Engineer: The target is the type III secretion system chaperone SpaK from Pararobbsia. Its site mixes exposed nonpolar side chains with charged ones, so a binder has to cover greasy surface while accommodating the charges around it.

The target sequence is MHVDVVALLEEGLRMVGRESLISPGLEAHSTIALDFNDSASIMIDQIDGDIWFSATLEITDERWESAALAILECVSEQSEYIASRAPSIFKRPGLVDLYALVSENFLGDAEAFLSALEGFQARVHQLFEVIA

The starting minibinder is MSREEREARALARFIKALKRLKELIKEGKSWREILKALLEDAKDEFDIAGLAGLLRIAKEGLVDPDDDEIDEELIENFKRDFRRAQ

A model of the two together, with the target as the first chain:
Amino acid sequence: MHVDVVALLEEGLRMVGRESLISPGLEAHSTIALDFNDSASIMIDQIDGDIWFSATLEITDERWESAALAILECVSEQSEYIASRAPSIFKRPGLVDLYALVSENFLGDAEAFLSALEGFQARVHQLFEVIA
Amino acid sequence: MSREEREARALARFIKALKRLKELIKEGKSWREILKALLEDAKDEFDIAGLAGLLRIAKEGLVDPDDDEIDEELIENFKRDFRRAQ
């Protein structure tokens, strides 16, 4: 199925009055970045027909050592919009990456897509607070 | 080392972690004890990703500790995530 991720995003954000997050000239072939002032930016990518949400958060190695259990508990919580039921987490020096393949069930209309995006943003915010 | 070789090695470690998860469940360990034990064995970012997935299925009760077979969906999810992160 071909998905017009830009159309879904624009329509969804308009439905909830968050149009200010929409950048003029959004293009489906490039990464879409949504900036949340009090949390990490969320990236939306379309790769080989798949729609991915991702985020990258800064974390010191010292903080990782003290918070790894809480971090892993946070990311292991089930999310219906993720095809694998929970986001993937990858720890790198100074960073953690979160990736979520969006379930096709949430790509059928803008309301469903916005619900998935809000769910991912909430998880990223929760993780941001655990890391802080 | 090639992408295929790194994937195969990471998958082998994921499978070992799943087997260890089943052993810890049989021993009656709590989820925090299981997570702590598996985290001690993690070597790289792909082991951390695998562990998060295993913790989720364990918390949902989707792991039969007496079943020696490995769910093909778990393997496919692991491979997909590995390839996305490359």

Analyst: All structures and binding effects here are computed, with none measured. At the start, binder helix 2 lies against target Leu69 and Leu72, helix 3 makes a backbone hydrogen bond to target Ile89, and helix 4 covers the strands bearing target Asp45, Trp52 and Tyr99.

Engineer: What does Glu45Lys do in binder helix 3?

Analyst: It is predicted to be harmless, and the baseline stays. Glutamate rests against target Phe90 and Lys91, while lysine only grazes target Asp61. New nonpolar contacts elsewhere may offset the loss.

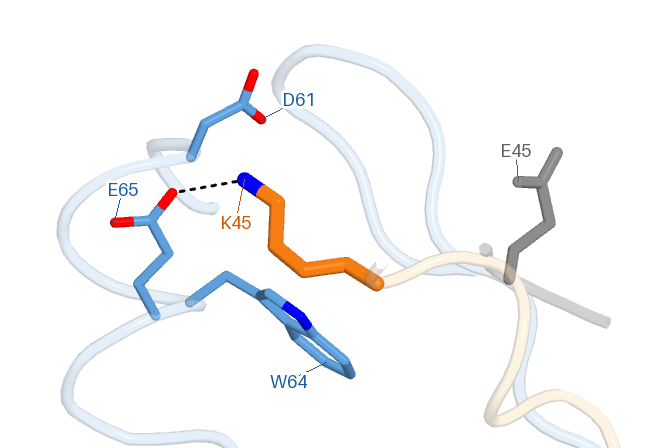
Glu45Lys, with the old side chain in gray, the new one in orange, and target Asp61, Trp64 and Glu65 in blue. In every panel, a dashed line is a polar contact in that particular model; the text follows the consensus of the predictions, so the two can differ.

Engineer: And Leu39Lys in helix 2?

Analyst: That is expected to hurt badly. Leucine sits against target Leu72, and with lysine the binder has no reliable placement. A charge probably suits this nonpolar patch poorly.

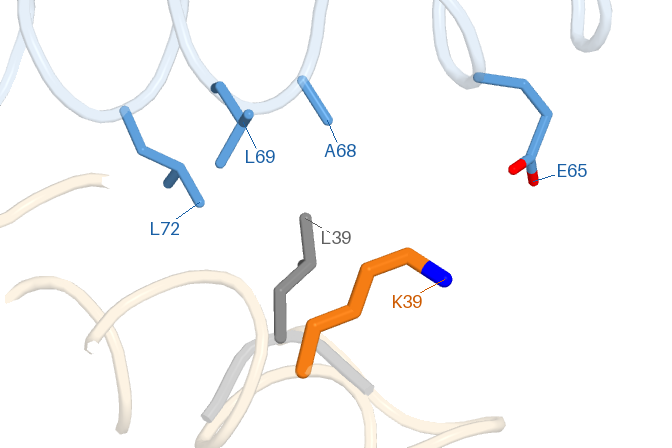
Leu39Lys beside target Ala68, Leu69 and Leu72.

Engineer: What about Arg84Lys in helix 4?

Analyst: It is predicted to impair binding. Arginine forms a salt bridge with target Asp45 and lies against target Ile47, Trp52 and Tyr99. The candidate's position is uncertain, but charge alone seems insufficient: lysine lacks the flat guanidinium group that suits both carboxylates and aromatic rings.

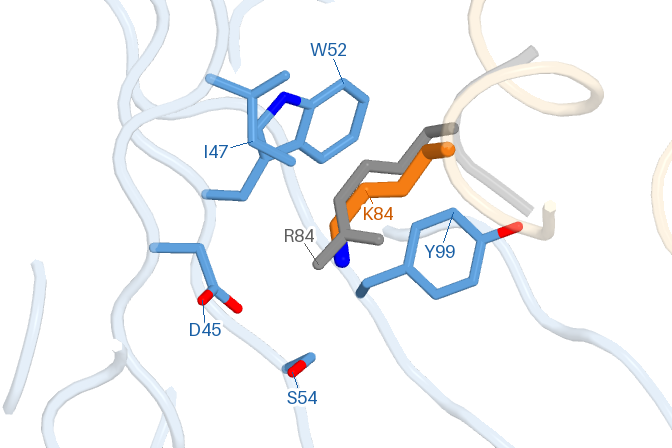
Arg84Lys among target Asp45, Ile47, Trp52 and Tyr99.

Engineer: How does Ala52Pro in helix 3 fare together with Arg80Lys in helix 4?

Analyst: The modelled interaction gets much stronger, and this becomes the baseline. Alanine hardly reaches target Leu72, Val75, Ser76 and Ile89, whereas proline's ring nestles against them, apparently filling a hollow. Binder Lys80 keeps arginine's contact with target Trp52, loses Leu101 and gains a salt bridge to Asp50. This candidate alone cannot divide the credit.

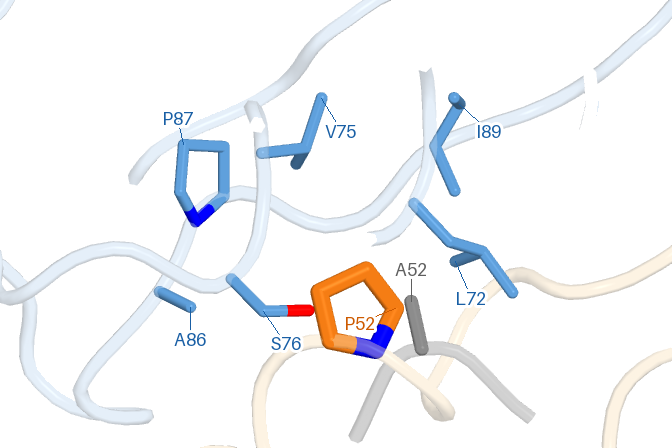
Ala52Pro with target Leu72, Val75, Ser76 and Ile89.

Engineer: What happens with Pro52Phe?

Analyst: The candidate is far less likely to bind, by the model. Proline's close fit gives way to an unresolved arrangement, suggesting that the hollow cannot take a phenyl ring.

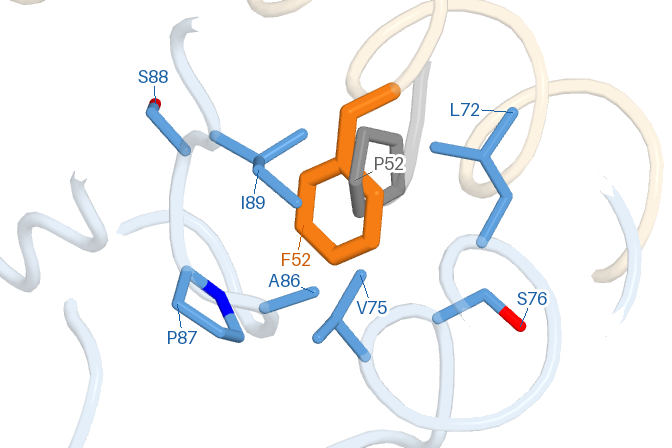
Pro52Phe near target Leu72, Val75, Ser76 and Ile89.

Engineer: Suppose Phe46Asp in helix 3 comes with Arg84Leu?

Analyst: The pair is predicted to be very harmful. Binder Phe46 touches target Trp64 and Lys91 in the baseline, and leucine cannot replace arginine's salt bridge to target Asp45. No dependable complex emerges, and either mutation could be responsible.

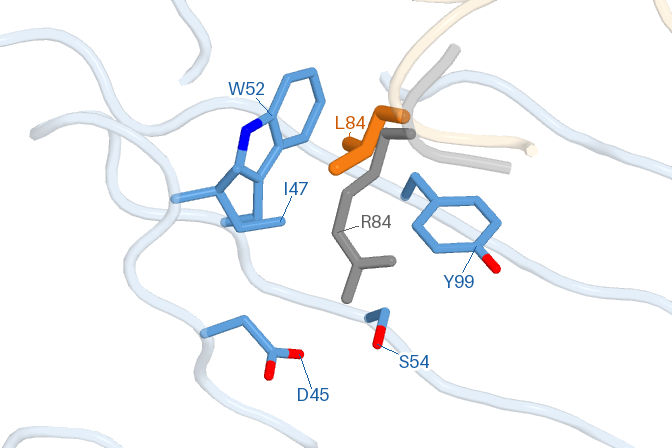
Arg84Leu with target Asp45, Ile47, Trp52 and Tyr99.

Engineer: And Arg84Gln by itself?

Analyst: The modelled interaction gets much weaker, with no trustworthy placement of the binder. Glutamine can make hydrogen bonds, but being shorter and neutral, it presumably replaces neither the salt bridge nor the broad contact with the target's aromatic rings.

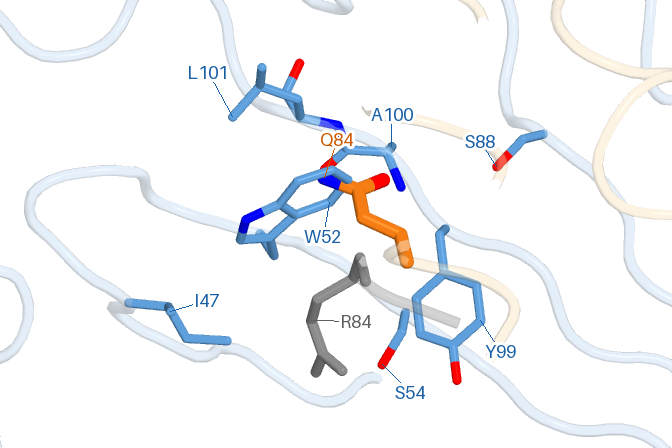
Arg84Gln beside target Ile47, Trp52 and Tyr99.

Engineer: What does Asp81Glu do in helix 4?

Analyst: It is expected to help, and it joins the baseline. Both acids hydrogen-bond to target Ser84 and touch target Ser88, but glutamate also reaches target Trp52. The reach of its extra methylene may explain the gain.

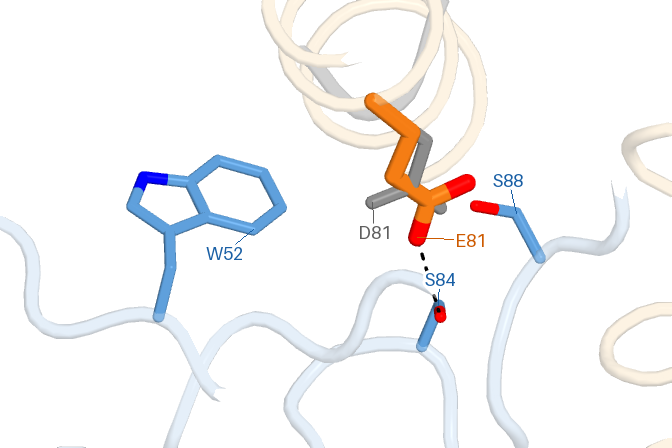
Asp81Glu with target Trp52, Ser84 and Ser88.

Engineer: What about Pro52Ala, restoring the starting residue?

Analyst: That is predicted to impair binding severely. Alanine keeps target Val75 but lets go of Leu72, Ser76 and Ile89. Since binder Lys80 remains, this isolates the proline as important, probably through its packing, though its rigid backbone may also contribute.

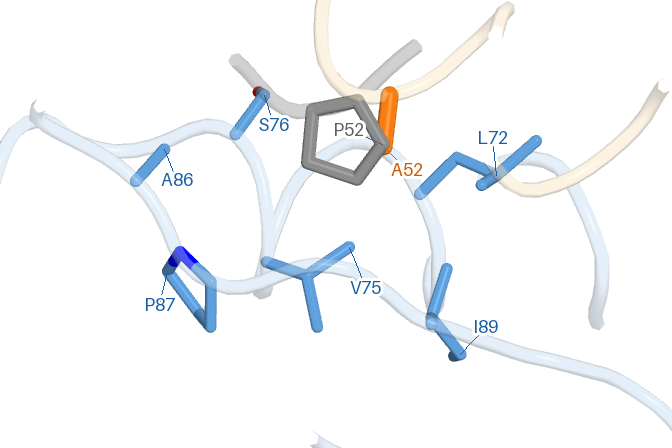
Pro52Ala facing target Leu72, Val75, Ser76 and Ile89.

Engineer: How does Arg32Asp in helix 2 turn out?

Analyst: Predicted binding is essentially unchanged, so the baseline keeps arginine. A salt bridge with target Glu73 becomes a close approach of two negative charges. The contacts don't explain why this is tolerated, though water may screen the pair.

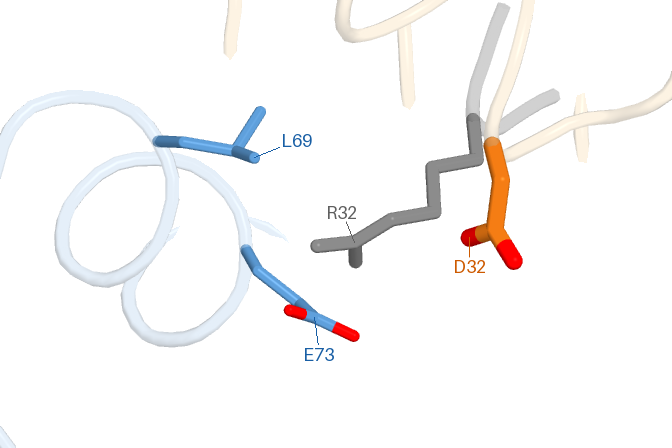
Arg32Asp near target Leu69 and Glu73.

Engineer: And Leu35Val in helix 2, combined with Glu81Lys?

Analyst: Together they are expected to hurt greatly, and the binder's placement becomes unclear. Valine has less reach than the leucine lying on target Leu69, Leu72 and Glu73, while lysine reverses the charge beside target Trp52 and Ser84. Their effects cannot be separated here.

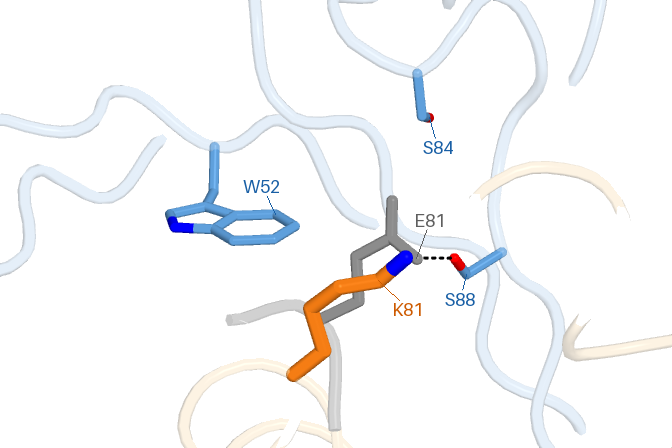
Glu81Lys alongside target Trp52, Ser84 and Ser88.

Engineer: What comes of Ala85Thr in helix 4?

Analyst: It is predicted to be helpful and is carried into the baseline. Alanine touches target Phe90 and Tyr99, and threonine only Tyr99. Meanwhile binder Lys80 shifts from target Trp52 to lie against Asp50 and Leu101. The benefit may come from that adjustment, since threonine's own contacts don't account for it.

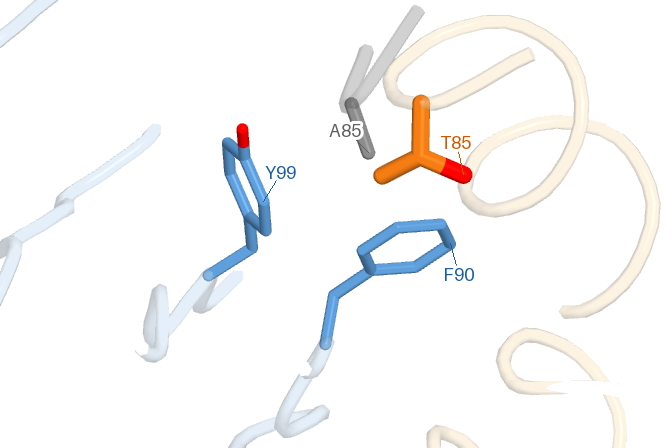
Ala85Thr with target Phe90 and Tyr99.

Engineer: How about Leu39Trp with Ile48Leu, in helices 2 and 3?

Analyst: By the model, this candidate is much less likely to bind. Both original residues touch target Leu72. Tryptophan adds target Trp64, Ala68 and Leu69, while leucine moves to Trp64 and Ile89, with a backbone hydrogen bond to the latter. Binder Arg32 and Glu45 lose some packing, but no contact clearly explains the drop or singles out one mutation. Touching more residues need not mean fitting better.

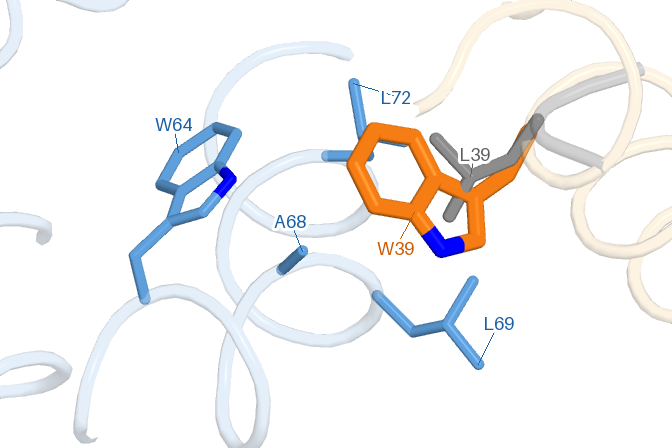
Leu39Trp among target Trp64, Ala68, Leu69 and Leu72.

Engineer: What does Arg84Glu do?

Analyst: It is predicted to be highly harmful, leaving no credible bound arrangement. The positive partner of target Asp45 becomes an acid, which probably adds repulsion to the loss of arginine's packing.

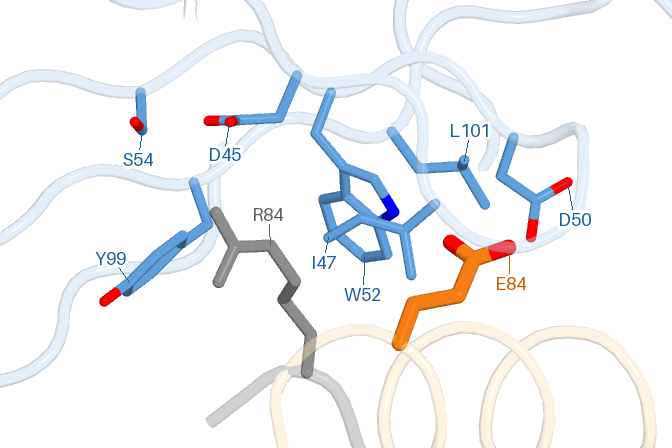
Arg84Glu near target Asp45, Asp50, Trp52 and Tyr99.

Engineer: And Arg56Lys in helix 3?

Analyst: The modelled interaction weakens sharply. Lysine still lies along target Glu77, Gln78 and Arg85, but arginine's hydrogen bond to the backbone of target Ser76 disappears. With charge preserved, the loss of that bond is a plausible cause, although contacts also shift elsewhere.

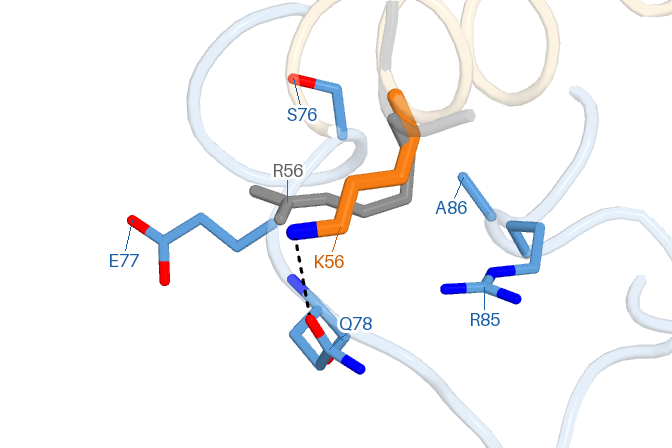
Arg56Lys with target Ser76, Glu77, Gln78 and Arg85.

Engineer: What is the effect of Ala49Phe in the same helix?

Analyst: It is expected to hurt. The backbone hydrogen bond to target Ile89 and the contact with Phe90 survive, and the ring adds target Ser88. However, binder Ile48 leaves target Leu72 and binder Pro52 leaves target Ser76, so the bulk may unseat the helix.

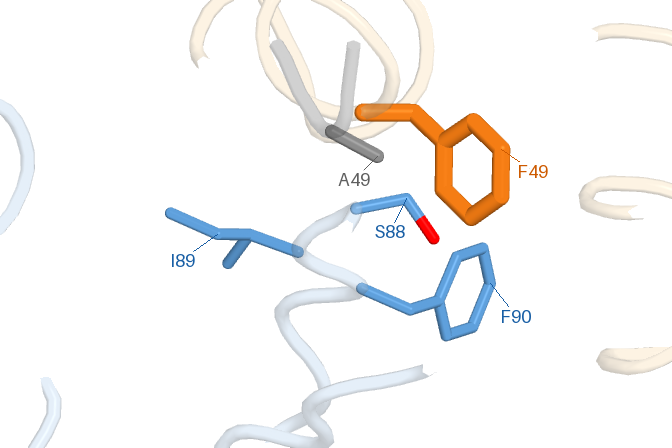
Ala49Phe beside target Ser88, Ile89 and Phe90.

Engineer: How does Leu35Phe in helix 2 fare?

Analyst: The modelled interaction becomes far weaker. Phenylalanine touches the same target residues as leucine, Leu69, Leu72 and Glu73, so those contacts don't explain it. The rigid ring may shift the binder, whose Glu45 and Leu62 lose target Lys91 and Arg85, respectively.

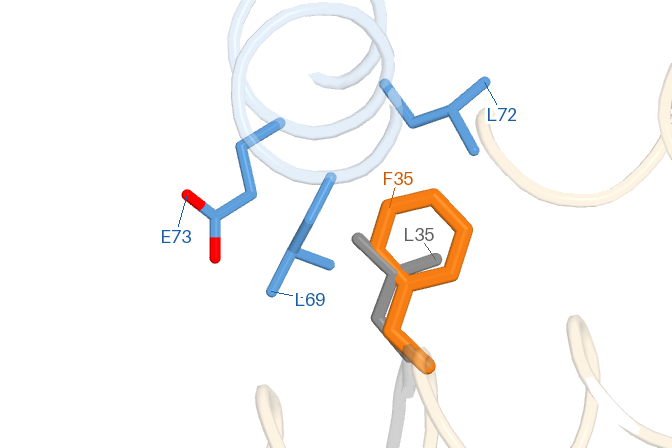
Leu35Phe with target Leu69, Leu72 and Glu73.

Engineer: What if Ala49Phe is paired with Glu81Asp?

Analyst: Binding is predicted to be greatly impaired, and the complex is too uncertain to read. Besides adding bulk near target Phe90, this shortens the acid that reaches target Trp52. The drop exceeds that of Ala49Phe alone, consistent with the earlier preference for glutamate.

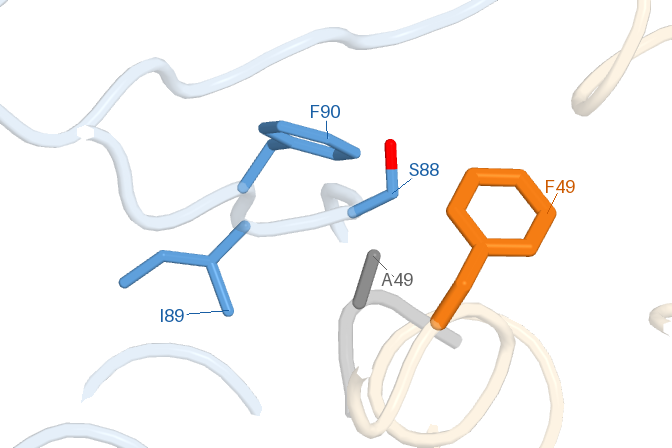
Ala49Phe from the paired candidate, near target Ser88, Ile89 and Phe90.

Engineer: What about Leu35Gln?

Analyst: That is expected to hurt a great deal. Glutamine only brushes target Leu69, Leu72 and Glu73, where leucine sits snugly, and binder Leu39 also loses target Leu72. A polar amide seems a poor cover for this patch.

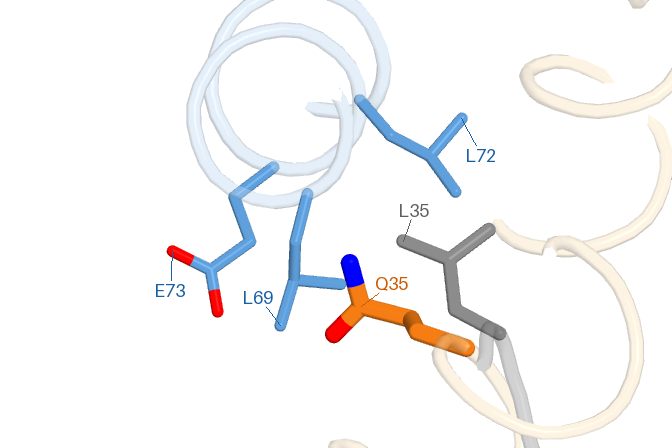
Leu35Gln facing target Leu69, Leu72 and Glu73.

Engineer: Which design is best overall?

Analyst: The one carrying Ala52Pro, Arg80Lys, Asp81Glu and Ala85Thr. It is predicted to bind far better than the start, with a confidently modelled interface.

Its sequence is MSREEREARALARFIKALKRLKELIKEGKSWREILKALLEDAKDEFDIAGLPGLLRIAKEGLVDPDDDEIDEELIENFKKEFRRTQ

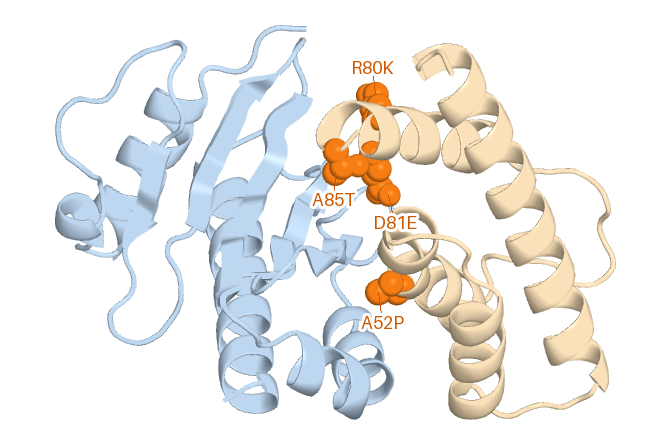
The whole final complex, with the target in pale blue, the binder in pale orange and side chains that differ from the start as orange spheres.

Engineer: So what does this target want from a binder?

Analyst: Around target Leu72, the predictions favor nonpolar side chains of matched size: leucines at binder positions 35 and 39, and proline at 52. They favor a small residue at binder position 49, whose backbone bonds to target Ile89, and arginines at 56, for the backbone of target Ser76, and at 84, for target Asp45 and its aromatic neighbors. In binder helix 4 they also favor Glu81 and Thr85, while its Lys80 pairs with target Asp50 but is never assessed alone. Binder positions 32 and 45 are predicted to tolerate charge reversal. By the model, the changes to avoid are replacing either key arginine, even with lysine, putting polar groups on the leucine patch, shrinking binder Pro52, and adding aromatic bulk at binder positions 35, 49 or 52.